The target is a subtilisin inhibitor-like protein from Streptomyces aidingensis.

Target sequence: MRREARNRAAAVAVAALALGGIGAPTAAAATPEPPPASELTLRLEALSGPGFLNRDLPREVVLECEPAGGSHPAAQDACRSLLRVGGQFERLSGQGACPDVWEPVLATAEGTWQGRAVSYSEIFGNLCDAAVGTDHVFAF

Starting nanobody (VHH), numbered sequentially along the chain: QVQLVESGGGLVQAGGSLRLSCAASGFTVSKYPMAWYRQAPGKEREWVAAIFTRGGSTKYADSVKGRFTISRDNAKNTVYLQMNSLKPEDTAVYYCYVIIDKIYWGQGTQVTVSA

Co-folded model of the target and the binder:
């Protein structure tokens, strides 16, 4: 009984009165429209060869930077790595050990970085090499 | 156009050494990863070693690690496979490999290791 009455009263208080259209605060946070400074389509695909088996390829994600976003599973970290090298994919590097497995993959990036066109491709010995060698930009 | 020509194969006794060469034309060897494969009779072609563009890093199949060394001479546009401590199991035709717009193979060079 009293709970419903209080809930209705709370709803009334919410109505708009309090803050000139309650939606304002939420809208402010949720409405930035400008496109990200960078938008890249990153792709991994298996290369053909004898005895060659690649399970889950091809894979493709969109990476947005400034602000970080898109479908990349670690967009913030990937953007951070690219910012350190000015968007020059060939300068990406990371630390880590990978198995001596030859399952070559083609890594590609196409799109824009801070307004300039990007067209990058590189062949790595396996998925681990692509991830580690690019400081996890190609970890998806 | 793109050609890979292997040489340096032959007959050698177990414990011996050979150096294979892969002379490349139609592309620059330092710009693409390159590899050696081998095929023993009745078996599938298997990967042996690879050399990459970044810093000349290399990878080896477990069966040859510590015995084989892949290297590159950019001035001669040639990739090498130094094979030491050879075993009869290393007997195969050895192929050079590059991928550019597609996979390119050399003609192969026979390596025979006798007991």
């Amino acid at each position: 009984m009293r709970r419903e009455a209080r809930n209705r009263a709370a709803a009334v208080a919410v109505a708009a009165l309090a803050l000139g259209g309650i939606g304002a605060p939420t809208a402010a946070a949720a409405t930035p429209e400008p496109p990200p400074a960078s938008e890249l389509t990153l792709r991994l695909e298996a290369l053909s060869g004898p005895g060659f088996l690649n399970r889950d390829l091809p894979r493709e994600v969109v990476l947005e930077c400034e602000p970080a976003g898109g479908s990349h599973p670690a967009a913030q970290d990937a953007c951070r790595s690219l910012l350190r090298v000015g968007g020059q994919f060939e300068r990406l590097s990371g630390q880590g050990a990978c198995p001596d497995v030859w399952e070559p993959v083609l890594a590609t990036a196409e799109g824009t970085w801070q307004g300039r066109a990007v067209s990058y491709s590189e062949i790595f010995g396996n998925l681990c090499d692509a991830a580690v060698g690019t400081d996890h930009v190609f970890a998806f | 156009q793109v050609q890979l020509v292997e040489s340096g194969g032959g007959l050698v006794q177990a414990g011996g050494s050979l150096r294979l060469s892969c002379a490349a034309s139609g592309f620059t060897v330092s710009k693409y990863p390159m590899a050696w494969y081998r095929q023993a009779p009745g078996k599938e072609r298997e990967w042996v070693a690879a050399i990459f563009t970044r810093g000349g890093s290399t990878k080896y199949a477990d069966s040859v690690k510590g015995r084989f060394t892949i290297s590159r001479d950019n001035a001669k546009n040639t990739v090498y496979l130094q094979m030491n401590s050879l075993k009869p199991e290393d007997t195969a035709v050895y192929y050079c490999y590059v991928i550019i717009d597609k996979i390119y193979w050399g003609q192969g060079t026979q390596v025979t290791v006798s007991a």

All structures and effects described here are computed, and none has been confirmed by experiment.

The first variant is A35L+A50W+K59Y. Binder Ala35 (CDR1) and Ala50 (CDR2) both pack against Trp102, in a target loop. Binder Lys59 (CDR2) hydrogen-bonds to the backbone of target Pro99 and forms salt bridges with Asp100 and Asp129. With these substitutions, predicted binding is greatly reduced. No reliable complex emerges. Larger side chains may crowd target Trp102, and tyrosine cannot pair charges with the aspartates, but these effects cannot be separated.

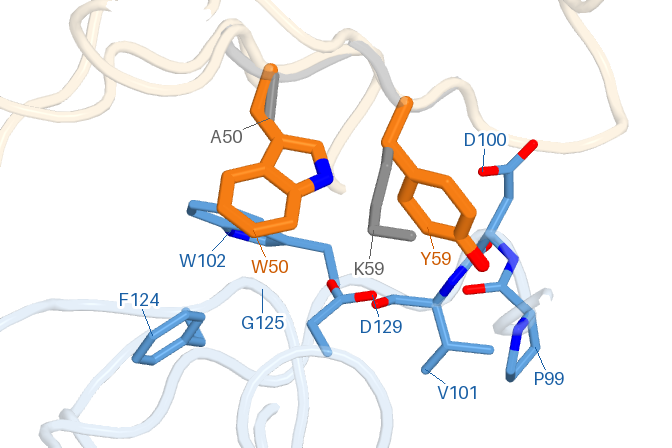
K59Y and A50W laid onto the starting pose near target Asp100, Trp102 and Asp129, with old side chains gray, new ones orange and target residues blue. In every panel, a dashed line is a polar contact in that particular model; a bond that most other predictions lack is treated as absent in the text.

I99V shortens a CDR3 side chain that rests on target Leu47 and Ile123. This variant's affinity is estimated to be close to that of the starting design, which is retained. Binder Val99 keeps the Leu47 contact but no longer reaches Ile123, suggesting that the latter is dispensable here.

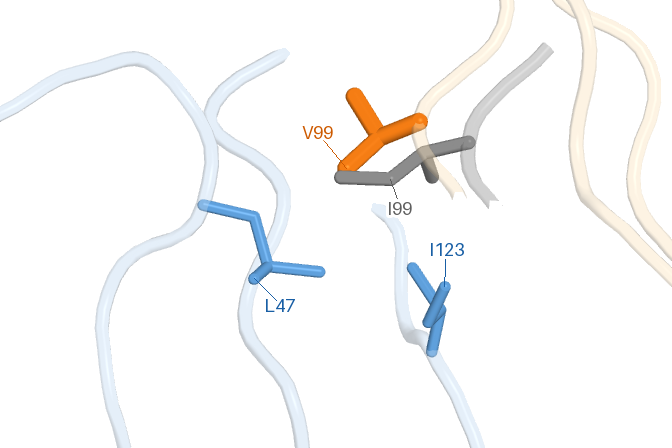
I99V beside target Leu47 and Ile123.

P33R+T53N replaces CDR1 Pro33, which packs against Ile123 in a target strand, and CDR2 Thr53, which grazes target Glu122. From the prediction, it would seem that the pair leaves affinity far lower. The binder cannot be placed with confidence. A long, charged arginine may suit the nonpolar contact poorly, though the asparagine could also contribute.

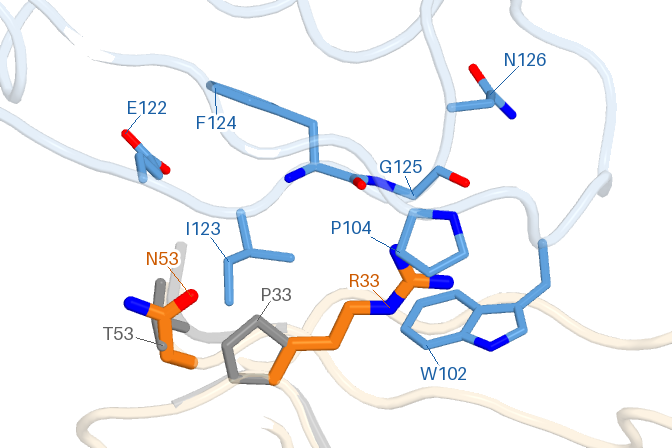
P33R and T53N laid onto the starting pose near target Glu122, Ile123 and Phe124.

R54S+I99T+I103T alters CDR2 and CDR3. Binder Arg54 forms a salt bridge with target Glu122, lies against Glu90 and hydrogen-bonds to the backbone of Phe89, Leu92 and Gly133. Binder Ile99 contacts target Leu47 and Ile123, while binder Ile103 contacts target Ser48. The model says the combination severely weakens the interface. It yields no dependable pose, perhaps because serine lacks arginine's reach and charge while both threonines reduce the nonpolar surface.

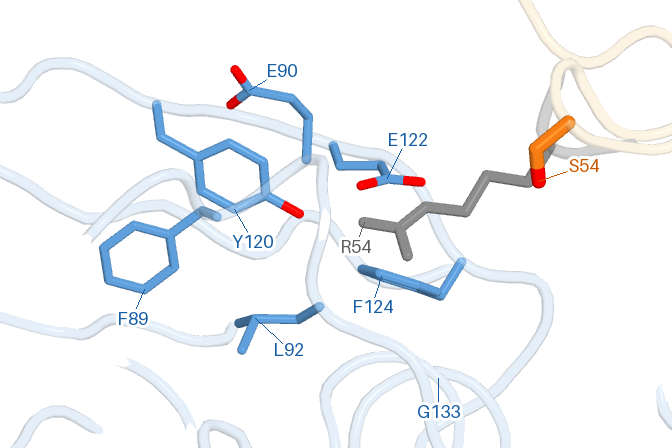
R54S laid onto the starting pose near target Phe89, Leu92, Glu122 and Gly133.

P33R+F52Q changes binder Pro33, against target Ile123, and CDR2 Phe52, against target Trp102 and Gly125. With both applied, binding is expected to fall sharply. The arrangement of the complex is uncertain. Two polar side chains are probably a poor match for this largely nonpolar surface.

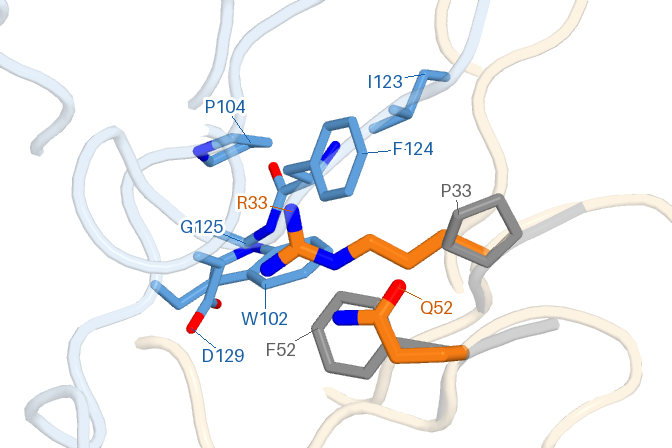
P33R and F52Q laid onto the starting pose near target Trp102, Ile123 and Gly125.

A35M+A50Y+K59Y again replaces the binder alanines on target Trp102 and the lysine that pairs with target Asp100 and Asp129. The variant's affinity is estimated to be far below that of the starting design. No convincing pose is found. Even with flexible methionine at binder position 35, crowding, loss of charge or both remain plausible causes.

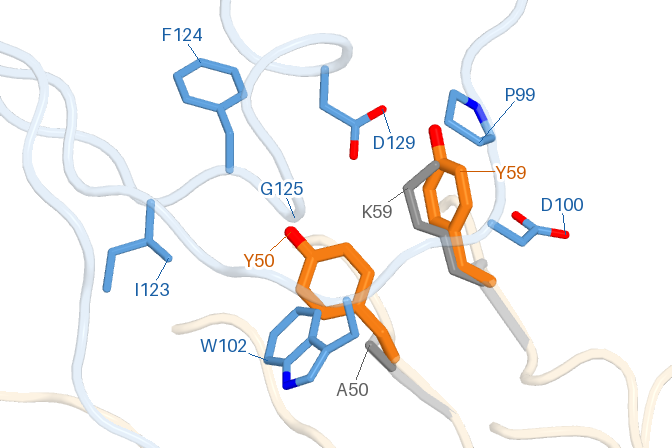
K59Y and A50Y laid onto the starting pose near target Asp100, Trp102 and Asp129.

P33M+F52D revisits the binder proline on target Ile123 and the phenylalanine on target Trp102 and Gly125. Predicted affinity would seem to end up much lower. The model settles on no trustworthy complex. Aspartate may be costly to bury beside a tryptophan, and methionine gives up proline's compact rigidity. The starting design is still the best so far.

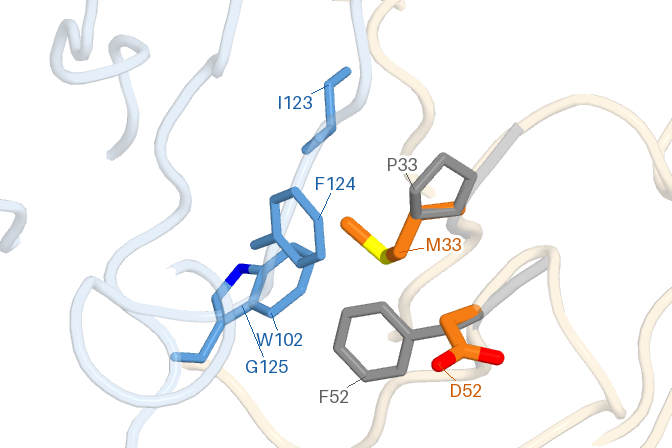
P33M and F52D laid onto the starting pose near target Trp102, Ile123 and Gly125.

R54Y+Y97F+I103L replaces binder Arg54, with its backbone hydrogen bonds and salt bridge to target Glu122, along with CDR3 Tyr97 and Ile103, which touch target Trp102 and Ser48, respectively. The model says the combination strengthens the interface, and all three substitutions are carried forward. Binder Tyr54 packs against target Glu122 and Phe124, and binder Thr53 gains a hydrogen bond to Glu122. Binder Phe97 keeps its Trp102 contact and, together with Ile99, now reaches target Phe52. Binder Leu103 only skims target Ser48 to Pro50. Added hydrophobic packing may outweigh the lost arginine bonds, although no single substitution can be credited.

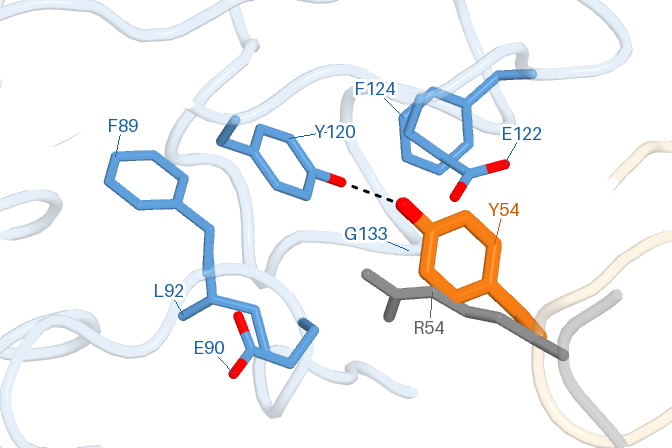
R54Y near target Phe89, Leu92, Glu122, Phe124 and Gly133.

G55R+F97Y changes CDR2 Gly55, which has no consistent target contact, and binder Phe97, which lies against target Phe52 and Trp102. With these applied, predicted binding is much weaker than for the best design so far. Binder Arg55 merely brushes target Ser93. Binder Tyr97 and Ile99 both lack contact with target Phe52, and Tyr54 leaves target Glu122. The restored hydroxyl may disturb the aromatic cluster, or the loop may need glycine's flexibility.

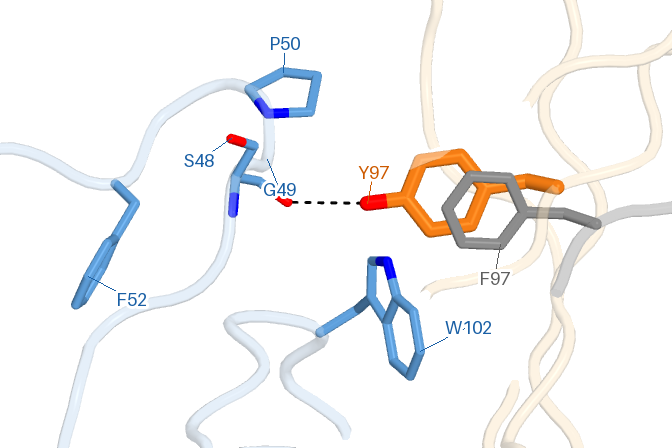
F97Y near target Pro50, Phe52 and Trp102.

T53Y replaces the binder threonine that hydrogen-bonds to target Glu122. Affinity is estimated to be far lower than that of the best design so far. Binder Tyr53 hardly touches Glu122 and the pose shifts, separating binder Tyr54 from target Phe124 and binder Ile99 from target Phe52. The hydroxyl probably needs to sit on a short side chain to make this bond.

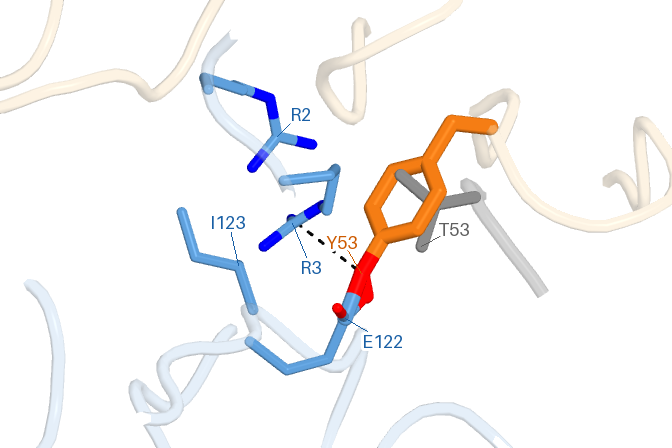
T53Y with target Arg2, Arg3, Glu122 and Ile123.

T53I+T58I replaces the same hydrogen-bonding threonine and CDR2 Thr58, which lightly touches target Asp100. In the model, it would seem that the pair leaves affinity much lower. Both isoleucines make only marginal contact, although binder Lys59 gains a salt bridge with target Asp100. As with tyrosine, the bond from position 53 to target Glu122 is lost, a likely cause, though T58I may share responsibility.

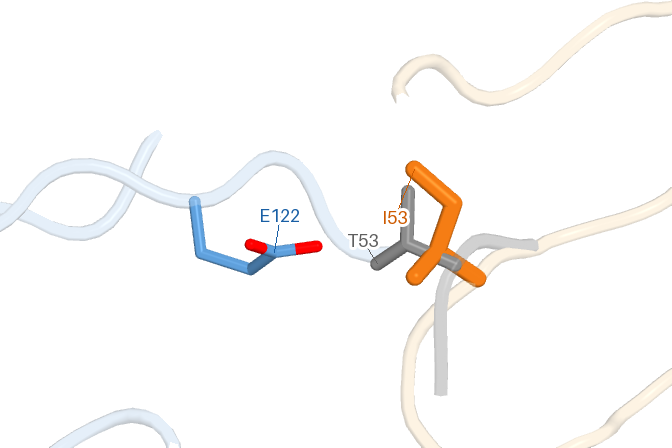
T53I beside target Glu122.

F52V removes the binder's aromatic ring that lies against target Trp102 and Gly125. The model says this strengthens the interface, and the variant becomes the best design so far. Binder Val52 itself only grazes target Trp102, Gly125 and Asp129, but binder Pro33 now packs against Trp102 and Phe124. Binder Tyr54 leaves target Glu122 and Phe124 and hydrogen-bonds to the backbone of Gly96. The smaller nonpolar side chain probably lets neighboring residues settle more closely onto the target.

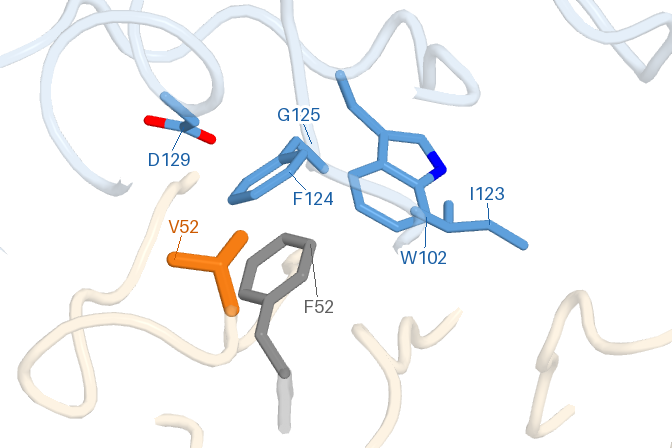
F52V near target Trp102, Phe124, Gly125 and Asp129.

F97E replaces the binder ring that now contacts target Pro50, Phe52 and Trp102. With it applied, binding is expected to be greatly reduced. Binder Glu97 retains only a slight touch on Trp102. Binder Pro33 loses target Phe124, and Tyr54 moves from target Gly96 and Asp129 to Phe124. New packing by binder Val52 and Leu103 evidently does not compensate, probably because a carboxylate is ill suited to a hydrophobic cluster.

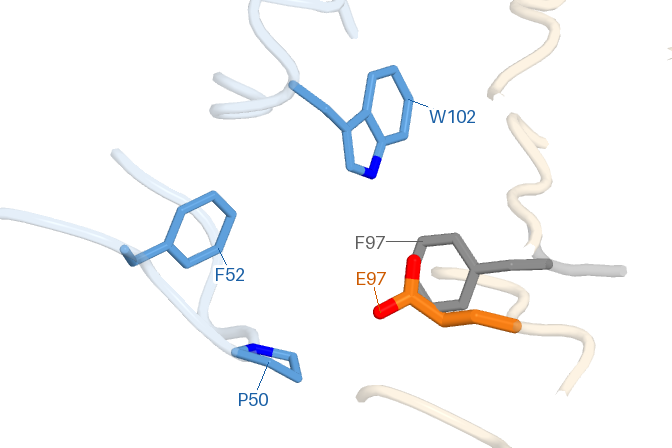
F97E near target Pro50, Phe52 and Trp102.

P33V+Y54R+F97Y alters all three CDRs. Binder Pro33 contacts target Trp102, Ile123 and Phe124, and binder Phe97 contacts target Pro50, Phe52 and Trp102. Binder Tyr54 hydrogen-bonds to target Asp129 and the Gly96 backbone and packs against Val132 and Gly133. The variant's affinity is estimated to be lower than that of the best design so far. Binder Arg54 regains its salt bridge with target Glu122, but Val33 misses Phe124 and Tyr97 makes only weak contacts. Binder Ala35 also loses target Trp102, Ile99 loses target Phe52, and Tyr60 loses a backbone hydrogen bond to target Asp100. Looser packing around the target's aromatic residues may explain the decline.

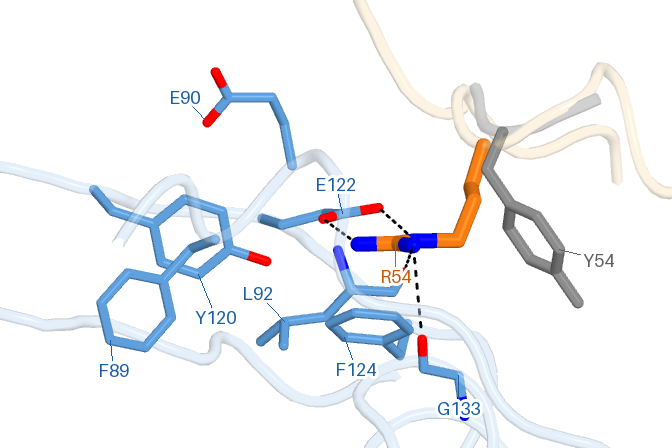
Y54R near target Leu92, Glu122, Phe124 and Gly133, with the previous binder laid onto the new pose.

Y54R+K59R replaces binder Tyr54, bonded to target Gly96 and Asp129, and Lys59, which hydrogen-bonds to the target Pro99 backbone, packs against Asp100 and pairs with Asp129. From the prediction, it would seem that the pair leaves affinity higher, and both substitutions are kept. Binder Arg54 hydrogen-bonds to target Tyr120 and the backbone of Phe89, Leu92 and Gly133, forms a salt bridge with Glu122 and rests on Phe124. Binder Arg59 preserves the lysine's contacts. The richer network at position 54 may supply the gain, now that binder Pro33 and Phe97 stay in place, but K59R could also help.

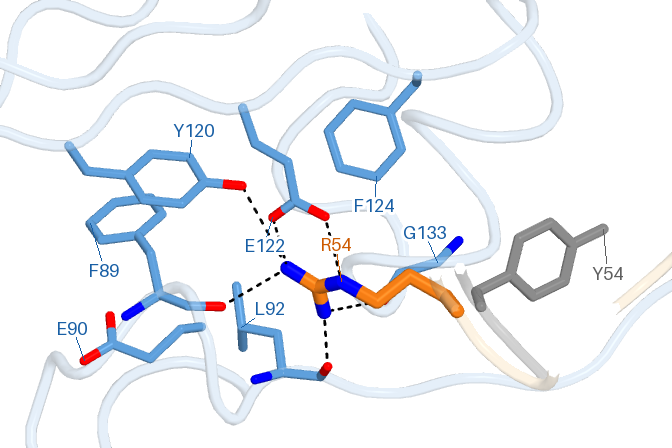
Y54R near target Phe89, Leu92, Tyr120, Glu122, Phe124 and Gly133.

P33E+R59F changes binder Pro33, against target Trp102, Ile123 and Phe124, and Arg59, which engages target Pro99, Asp100 and Asp129. The model says the pair drastically weakens the interface. No reliable pose remains, plausibly because a charge enters a nonpolar patch while another is removed from beside the target aspartates.

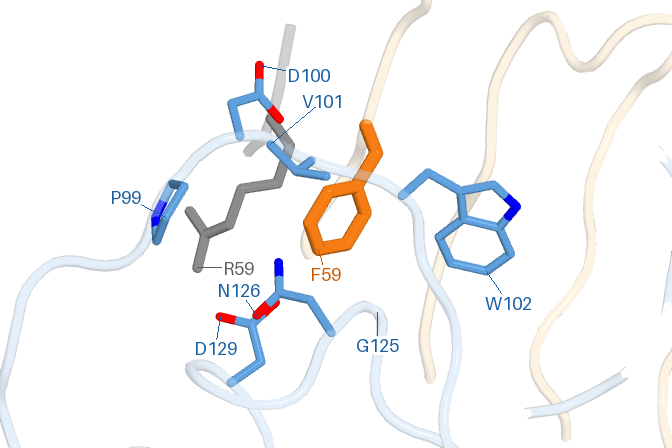
R59F laid onto the previous pose near target Pro99, Asp100 and Asp129.

The best design overall carries F52V+K59R+Y97F+I103L relative to the start, with Arg54 restored. Its interface is confidently modelled, and its predicted binding is far stronger than that of the starting design.

Final sequence: QVQLVESGGGLVQAGGSLRLSCAASGFTVSKYPMAWYRQAPGKEREWVAAIVTRGGSTRYADSVKGRFTISRDNAKNTVYLQMNSLKPEDTAVYYCFVIIDKLYWGQGTQVTVSA

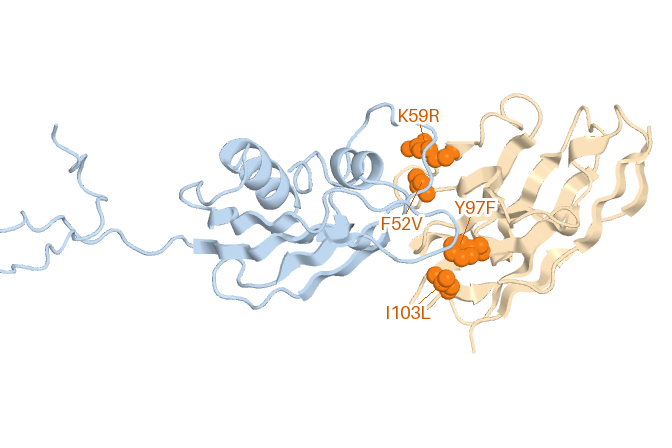
The final complex, with the target pale blue, the binder pale orange and side chains that differ from the start shown as orange spheres.

The predictions favor a close nonpolar fit around target Trp102, flanked by polar anchors. Binder Pro33, Ala35, Tyr37, Trp47 and Ala50 surround this tryptophan, with Tyr37 also hydrogen-bonding to it, and valine is preferred to phenylalanine at binder position 52. Binder Phe97 links Trp102 to target Pro50 and Phe52, supported by aliphatic Ile99 on target Phe52 and framework Trp105 on Pro50. On the polar side, the favored binder residues are Thr53 for its hydrogen bond to target Glu122, Arg54 for that glutamate and the nearby backbone (though tyrosine is tolerated), and positive side chains at 59 and 65 for target Asp129 and Asp100.

The clearest substitutions to avoid, each tested alone, are glutamate at binder position 97 and tyrosine at 53. Evidence from combined substitutions also argues, less firmly, against replacing Pro33, enlarging Ala35 and Ala50, making position 52 polar, putting tyrosine at 97 or placing an aromatic residue at 59.